# Editing a nanobody against a Shewanella CheW-like protein

The starting design is a 122-residue nanobody that has no reliably modelled position on its target, a CheW-like domain-containing protein from Shewanella.

Target, possibly a single domain: MIKSMLTKVINLEPRYLGLISVDMDLDAERIIIMDRISGSILNNTLRPQSGISKTIVSKNYTTLNNIIVGIVDDNMTYNCKFIDGIQAELVDANTVDISQ

Starting nanobody: EVQLQASGGGFVQPGGSLRLSCAASGSLFILYRKGWFRQAPGKEREFVSAISAFSGDKSYYADSVKGRFTISRDNSKNTVYLQMNSLRAEDTATYYCAPGVSLSSGYSPAYWGQGTQVTVSS

Predicted structure:
Amino acid sequence: MIKSMLTKVINLEPRYLGLISVDMDLDAERIIIMDRISGSILNNTLRPQSGISKTIVSKNYTTLNNIIVGIVDDNMTYNCKFIDGIQAELVDANTVDISQ
Amino acid sequence: EVQLQASGGGFVQPGGSLRLSCAASGSLFILYRKGWFRQAPGKEREFVSAISAFSGDKSYYADSVKGRFTISRDNSKNTVYLQMNSLRAEDTATYYCAPGVSLSSGYSPAYWGQGTQVTVSS
């Protein structure tokens, strides 16, 4: 069948990554995401307009609890909030919605 | 996928109390705000209450329930609670819990899970 041959040509192989999606508090102004073992900063950005921060990380974080997530306010009105032991969601790079 | 399960509904007389529970798994629980919504037969689903992510230090309520309902979360049990006091007949509805508080976030009935029925009648 000619349709099945054309479909095969355009079929993409999955590429897996990790996604960390955080529904930030209204008063949170910045999100910081870190590897808890190395201390590496995986994200340090201002609150997006939607309030939902999305960070793409290595697939390795989808089987490890090595992520620290923090929300902070830049004017320092409130204490920051951090949680560790976070595991990223496994996602397909070809289909993931990273809109913020 | 989304694993939110509401429980704790039942029959109660006007003026009575009930406590609803909503259990969630993993990062959806602690990294997301949680909300309660309700739907009476023949009516649209309406917002009831929401609690902020992480420690849950911010709480939000619909005007119709302020002063009577209290939302809280217990991160050690991955559970959000709705304490409903001074119940009235108009509180009769199916109660649903959901991550986030905005319908524009792409929620569908499948992501709401099964609700828990609350019936207030004498």
């Amino acid at each position: 069948m000619i349709k099945s041959m054309l479909t095969k040509v355009i079929n993409l192989e999955p590429r897996y990554l990790g996604l960390i999606s955080v529904d930030m508090d209204l008063d949170a102004e910045r999100i910081i995401i870190m590897d808890r073992i190395s201390g590496s900063i995986l994200n340090n950005t201002l609150r997006p307009q939607s309030g939902i921060s999305k960070t793409i990380v290595s697939k390795n974080y989808t089987t490890l609890n090595n992520i620290i997530v923090g929300i902070v306010d830049d004017n320092m009105t409130y204490n920051c909030k951090f949680i560790d032991g976070i595991q990223a969601e496994l996602v397909d790079a070809n289909t993931v919605d990273i809109s913020q | 996928e989304v694993q939110l399960q509401a429980s704790g509904g039942g029959f109660v007389q006007p003026g009575g109390s009930l406590r609803l529970s909503c259990a969630a798994s993993g990062s959806l629980f602690i990294l997301y705000r949680k909300g309660w919504f309700r739907q009476a037969p023949g009516k649209e689903r309406e917002f009831v209450s929401a609690i902020s992510a992480f420690s849950g230090d911010k709480s939000y309520y619909a005007d119709s329930v302020k002063g009577r309902f209290t939302i809280s979360r217990d991160n050690s049990k991955n559970t959000v609670y709705l304490q409903m006091n001074s119940l009235r007949a108009e509180d009769t509805a199916t109660y649903y819990c959901a991550p986030g508080v905005s319908l524009s976030s792409g929620y569908s009935p499948a992501y709401w899970g099964q609700g828990t029925q609350v019936t207030v009648s004498s």

Every structure and binding verdict here is computed, not measured. Numbering runs sequentially along each chain, and residues belong to the nanobody unless labelled as the target's. Each design edits the incumbent, the best design so far.

## 1. R33Y and S55E

R33 in the CDR1 loop and S55 in CDR2 have no dependable contacts yet. The predicted effect of these edits is weaker binding. Placement remains uncertain, leaving the reason open.

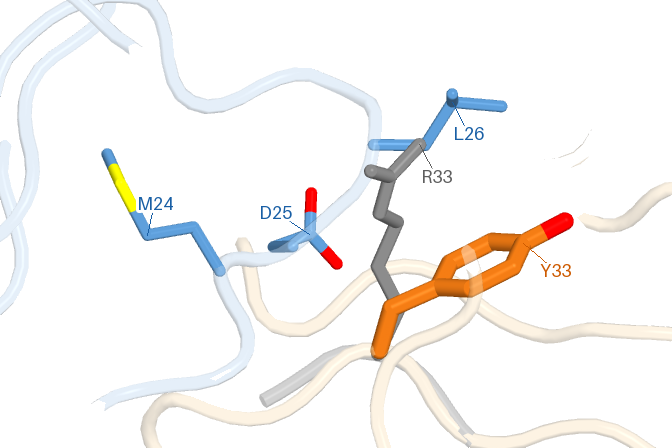
R33Y near target M24, D25 and L26, with the old binder overlaid on the new pose (old side chain gray, new orange, target blue). In every panel, a dashed line is a polar contact in that particular model; the description keeps to bonds found in a majority of the models.

## 2. L31I, Y32D and F54E

The partners of L31 and Y32 in CDR1 and F54 in CDR2 are likewise unknown. Carrying these edits, the binder is impaired in predicted binding relative to the incumbent. No clear pose emerges, but trading two aromatics for acids may cost useful nonpolar surface.

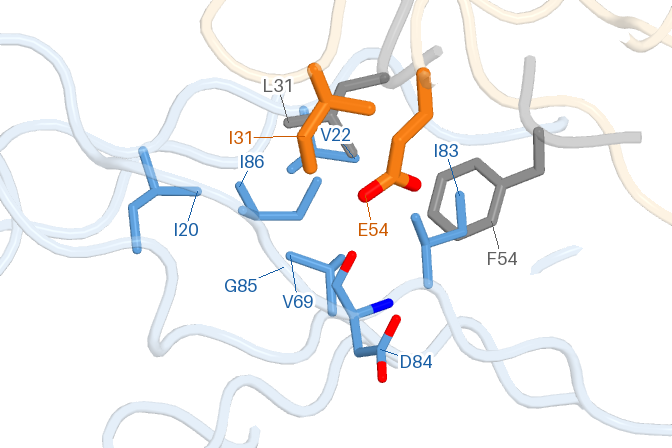
L31I and F54E near target V22, V69, I83 and I86.

## 3. I30R and R33G

CDR1, still without a defined seat, gains an arginine at one position and loses one at another. The thing to know about this pair is that it strengthens the predicted interaction, making a new incumbent.

R30 lies against target I83 and hydrogen-bonds to the backbone of target D84, while the G33 backbone bonds to target D23. Glycine may let the loop approach closely, though either edit could drive the gain.

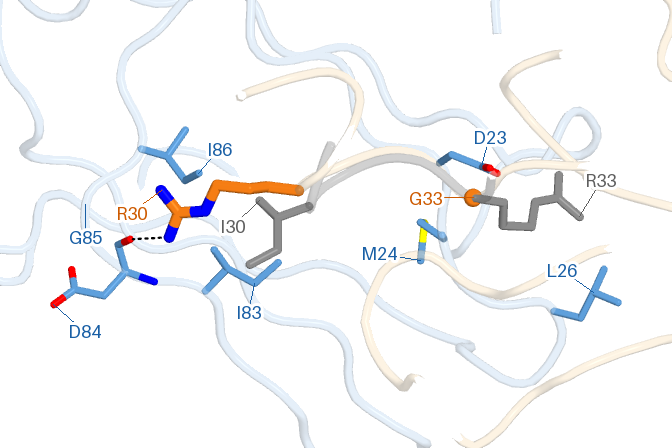
I30R and R33G near target D23, I83 and D84.

## 4. L28N, Y32W, S55D and G106P

Y32 touches target S21 and D23, hydrogen-bonding to the former, and S55 bonds to target K81. L28 and CDR3's G106 lack steady partners. The computed verdict is stabilizing for binding, and all four edits stay.

N28 and W32 hydrogen-bond to the target backbone at Q87 and S21 respectively, W32 also reaches target I52, and D55 forms a salt bridge with target K81. P106 stays clear. A broader ring and a charge pair plausibly outweigh CDR2's lost contacts with target D25.

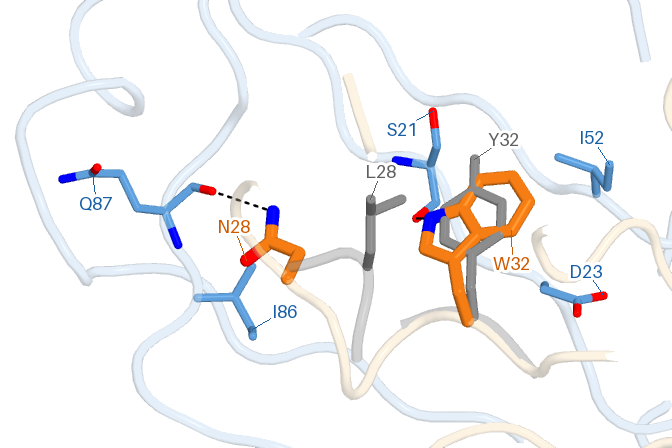
Y32W and L28N near target S21, D23, I52 and Q87.

## 5. K34M and Y107G

Neither K34 in CDR1 nor Y107 in CDR3 consistently meets the target. Against the incumbent, the edits are predicted to leave binding about unchanged, so they are dropped. The replacements also lack steady contacts, which may explain the tie.

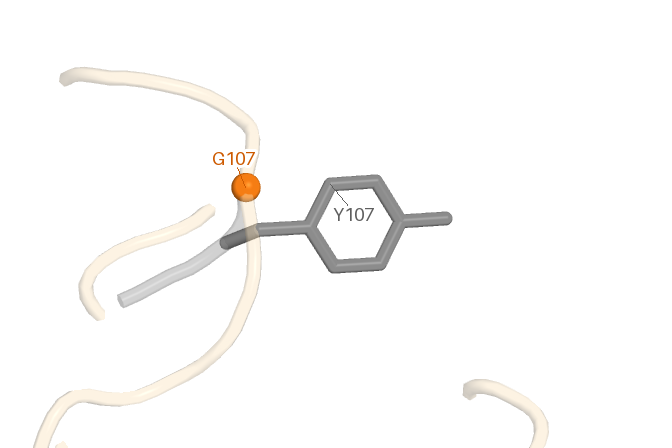
Y107G, with no target residue close enough to draw.

## 6. G33R, F54Y, K58Y and G100T

F54 nestles among target V22, I71, K81 and I83, and K58 sits near that same lysine. G33 bonds to target D23, which G100 grazes. Carrying these edits, the binder is expected to bind far worse than the incumbent.

It loses its defined pose. Crowding near target D23 or a hydroxyl in the hydrophobic patch could be responsible.

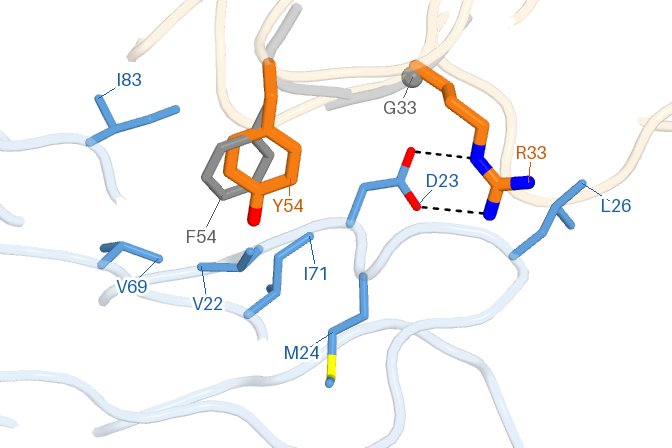
F54Y and G33R near target V22, D23, I71 and I83.

## 7. S102L, S104N and S105Y

In CDR3, S102 hydrogen-bonds to the backbone of target S50, which S104 and S105 only brush. The predicted effect is little change in binding either way, and the incumbent stays. None of the replacements holds a contact, suggesting that these serines contribute little.

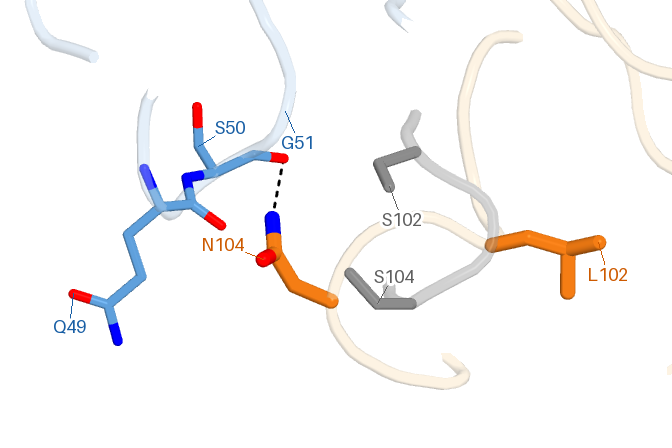
S102L and S104N near target Q49, S50 and G51, with the old binder overlaid on the new pose.

## 8. N28V, F54V and L103N

N28 bonds to the backbone of target Q87, F54 occupies the hydrophobic patch, and L103 skims target L26. With these edits, predicted binding is severely impaired relative to the incumbent, and placement becomes unreliable. Valine offers neither asparagine's polar group nor phenylalanine's reach, and either loss might matter.

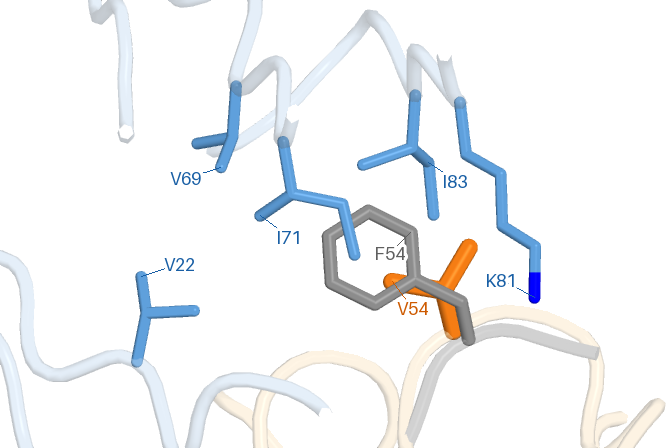
F54V near target V22, V69, I71, K81 and I83.

## 9. W32F, F54Y and L103I

W32 covers target S21, D23 and I52, while F54 and L103 sit as before. The thing to know is that this combination greatly weakens the modelled interaction, leaving no trustworthy pose.

The swaps look conservative, but phenylalanine lacks tryptophan's hydrogen-bond donor, and tyrosine's hydroxyl may be costly to bury.

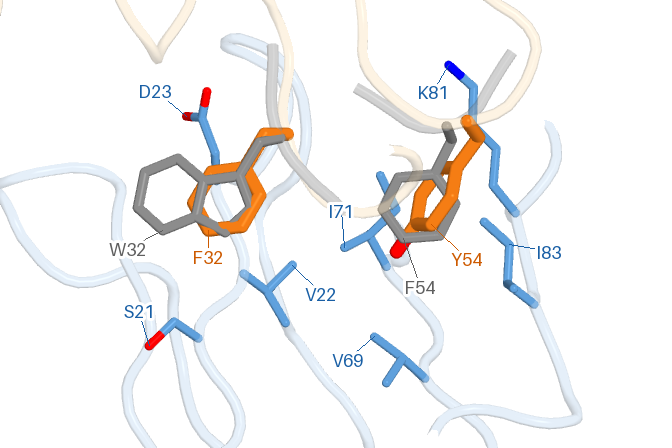
F54Y and W32F near target S21, V22, D23 and I71.

## 10. G33K, F54V and S102N

G33 and S102 hydrogen-bond to target D23 and S50 respectively, and F54 fills the patch. The predicted verdict is strongly destabilizing for binding.

K33 gains a salt bridge with target D23 and a bond to the backbone of target M24. However, V54 keeps only target I71 and I83, and N102 disengages. One reading is that added polar contacts cannot repay lost hydrophobic packing.

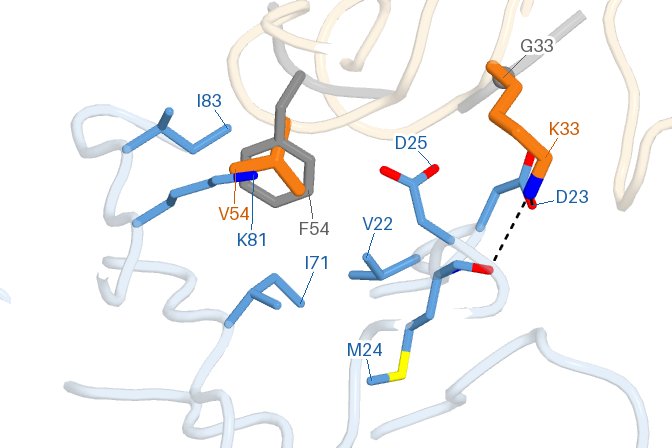
F54V and G33K near target D23, M24, I71 and I83.

## 11. A53Y and D55Q

A53 lightly touches target D23 and D25, and D55 pairs with target K81. Against the incumbent, these edits are predicted to make a far poorer binder. No dependable pose remains; tyrosine may be too bulky here, and neutral glutamine cannot form the salt bridge.

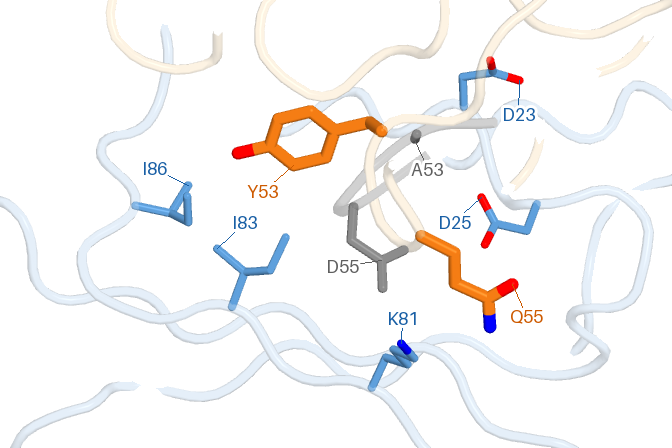
D55Q and A53Y near target D23, D25 and K81.

## 12. L31F, F54I and G100A

L31 rests on target V22, V69 and I86 and pairs backbone to backbone with target D23. F54 covers the adjoining patch, and G100 grazes target D23. Carrying the edits, the design is expected to bind much worse than the incumbent.

Its placement is uncertain. Positions 31 and 54 remain nonpolar, so shape may matter as well as hydrophobicity.

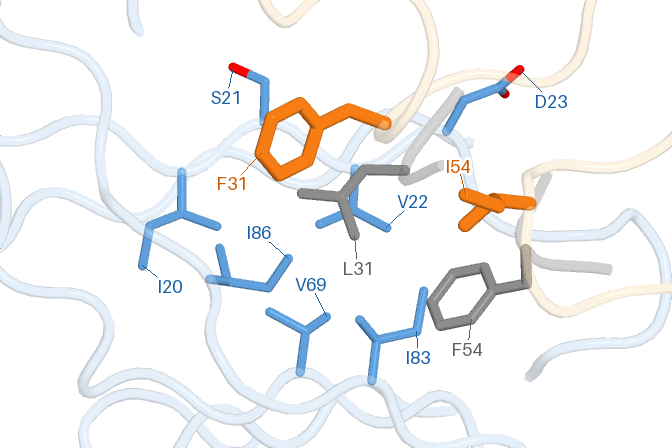
L31F and F54I, overlaid on the earlier pose, near target V22, V69, I83 and I86.

## 13. S52P and V101A

S52 in CDR2 just reaches target D25, as V101 in CDR3 does target D23. The predicted effect is stronger binding, and this design becomes the incumbent.

P52 presses against target D25, which regains hydrogen bonds from the A53 and F54 backbones. The A101 backbone bonds to target D23. Proline may steady CDR2, while the smaller alanine may let CDR3 draw closer.

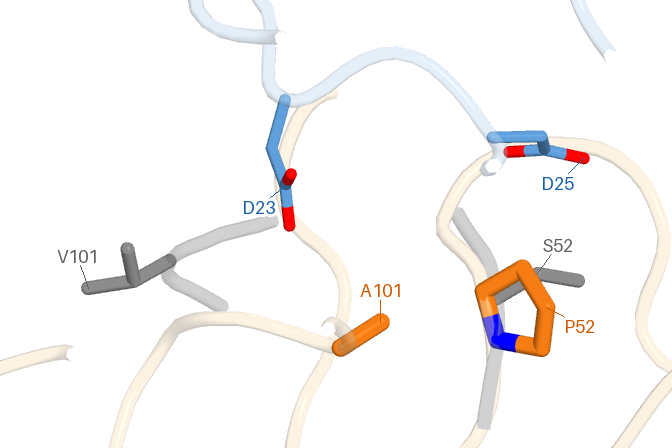
V101A and S52P near target D23 and D25, with the old binder overlaid on the new pose.

## 14. G56P, S105G and Y107G

G56 in CDR2 and S105 and Y107 in CDR3 make no lasting target contacts. Carrying these edits, the binder improves on the incumbent in predicted binding and replaces it. The new residues make none either, so contacts do not explain the gain.

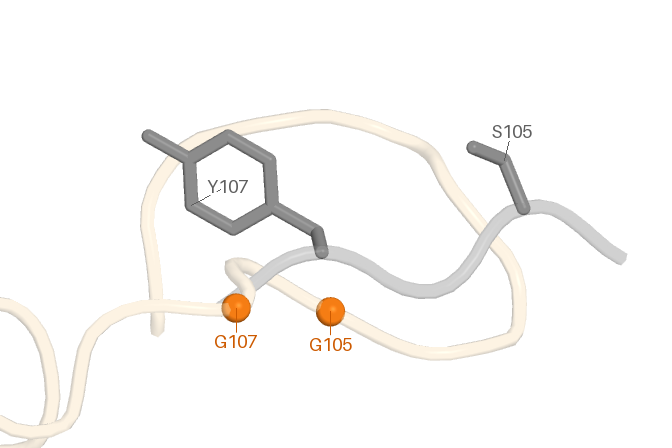
Y107G and S105G, with the old binder overlaid on the new pose and no target residue close enough to draw.

## 15. N28S, G33T, K34M and S108L

N28 now only skims the target around Q87, G33 bonds to target D23, and K34 and S108 lack steady partners. The point to note is that these edits sharply weaken the predicted interaction.

T33 bonds to the target backbone at D23 and M24, but R30 loses its hold on target I83 and G85. A side chain at 33 may displace CDR1.

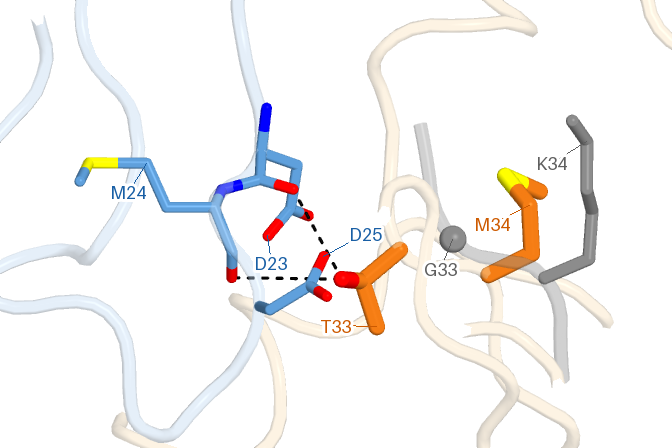
G33T and K34M near target D23, M24 and D25.

## 16. L31I and F54Q

L31 and F54 now share target V22, V69 and I83, with F54 extending to target I71 and F82. The computed verdict is heavily destabilizing for binding, with no reliable pose. Polar glutamine probably suits this greasy surface poorly, though isoleucine's branching could also hurt.

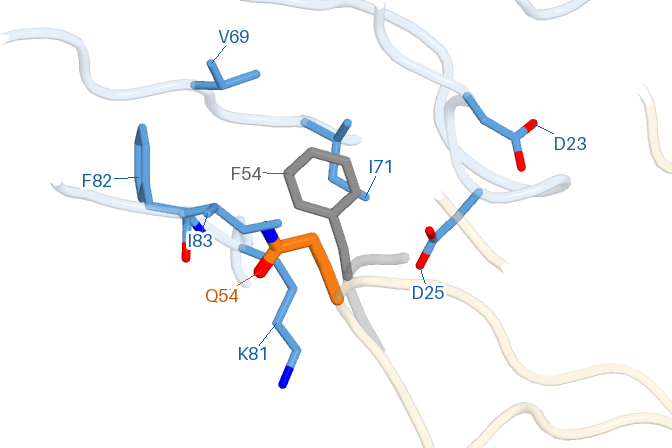
F54Q, overlaid on the earlier pose, near target V69, I71, F82 and I83.

## 17. K34M and S108L

These edits from design 15 return at positions without steady target contacts. Against the incumbent, they are predicted to leave binding essentially unchanged, and are not kept. Neither new residue engages the target, and the tie points to N28S, G33T or both as the cause of that earlier drop.

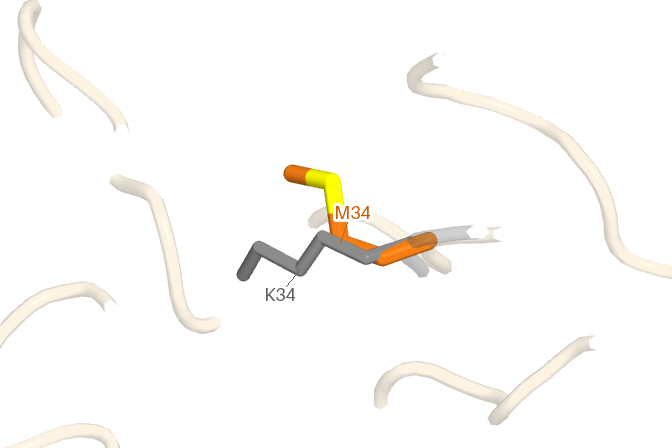
K34M, with no target residue close enough to draw.

## What this target wants

Design 14 is the overall best, predicted to bind far better than the start. It carries L28N, I30R, Y32W, R33G, S52P, S55D, G56P, V101A, S105G, G106P and Y107G.

Final nanobody: EVQLQASGGGFVQPGGSLRLSCAASGSNFRLWGKGWFRQAPGKEREFVSAIPAFDPDKSYYADSVKGRFTISRDNSKNTVYLQMNSLRAEDTATYYCAPGASLSGPGSPAYWGQGTQVTVSS

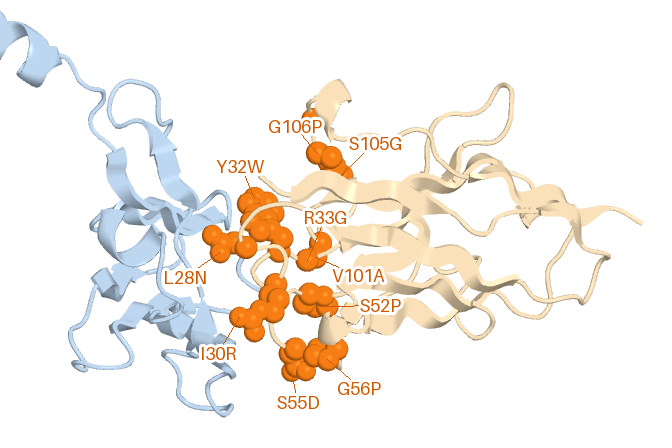
The final complex, with the target pale blue, the binder pale orange and side chains changed from the start as orange spheres.

The predictions favor leucine at 31 and phenylalanine at 54 on the hydrophobic strands around target V22, V69 and I83. Beside them, R30 and W32 combine packing with hydrogen bonds to the target backbone.

They also favor meeting target D23 and D25 with backbone hydrogen bonds, apparently helped by small residues at 33, 53 and 101 and proline at 52. Around this core, D55 lies against target K81, K58 forms a salt bridge with target D27, and framework Y60 rests on target L26.

The edits to avoid are replacing F54 and enlarging G33. Every design that does either is predicted to bind worse, although each carries other edits too.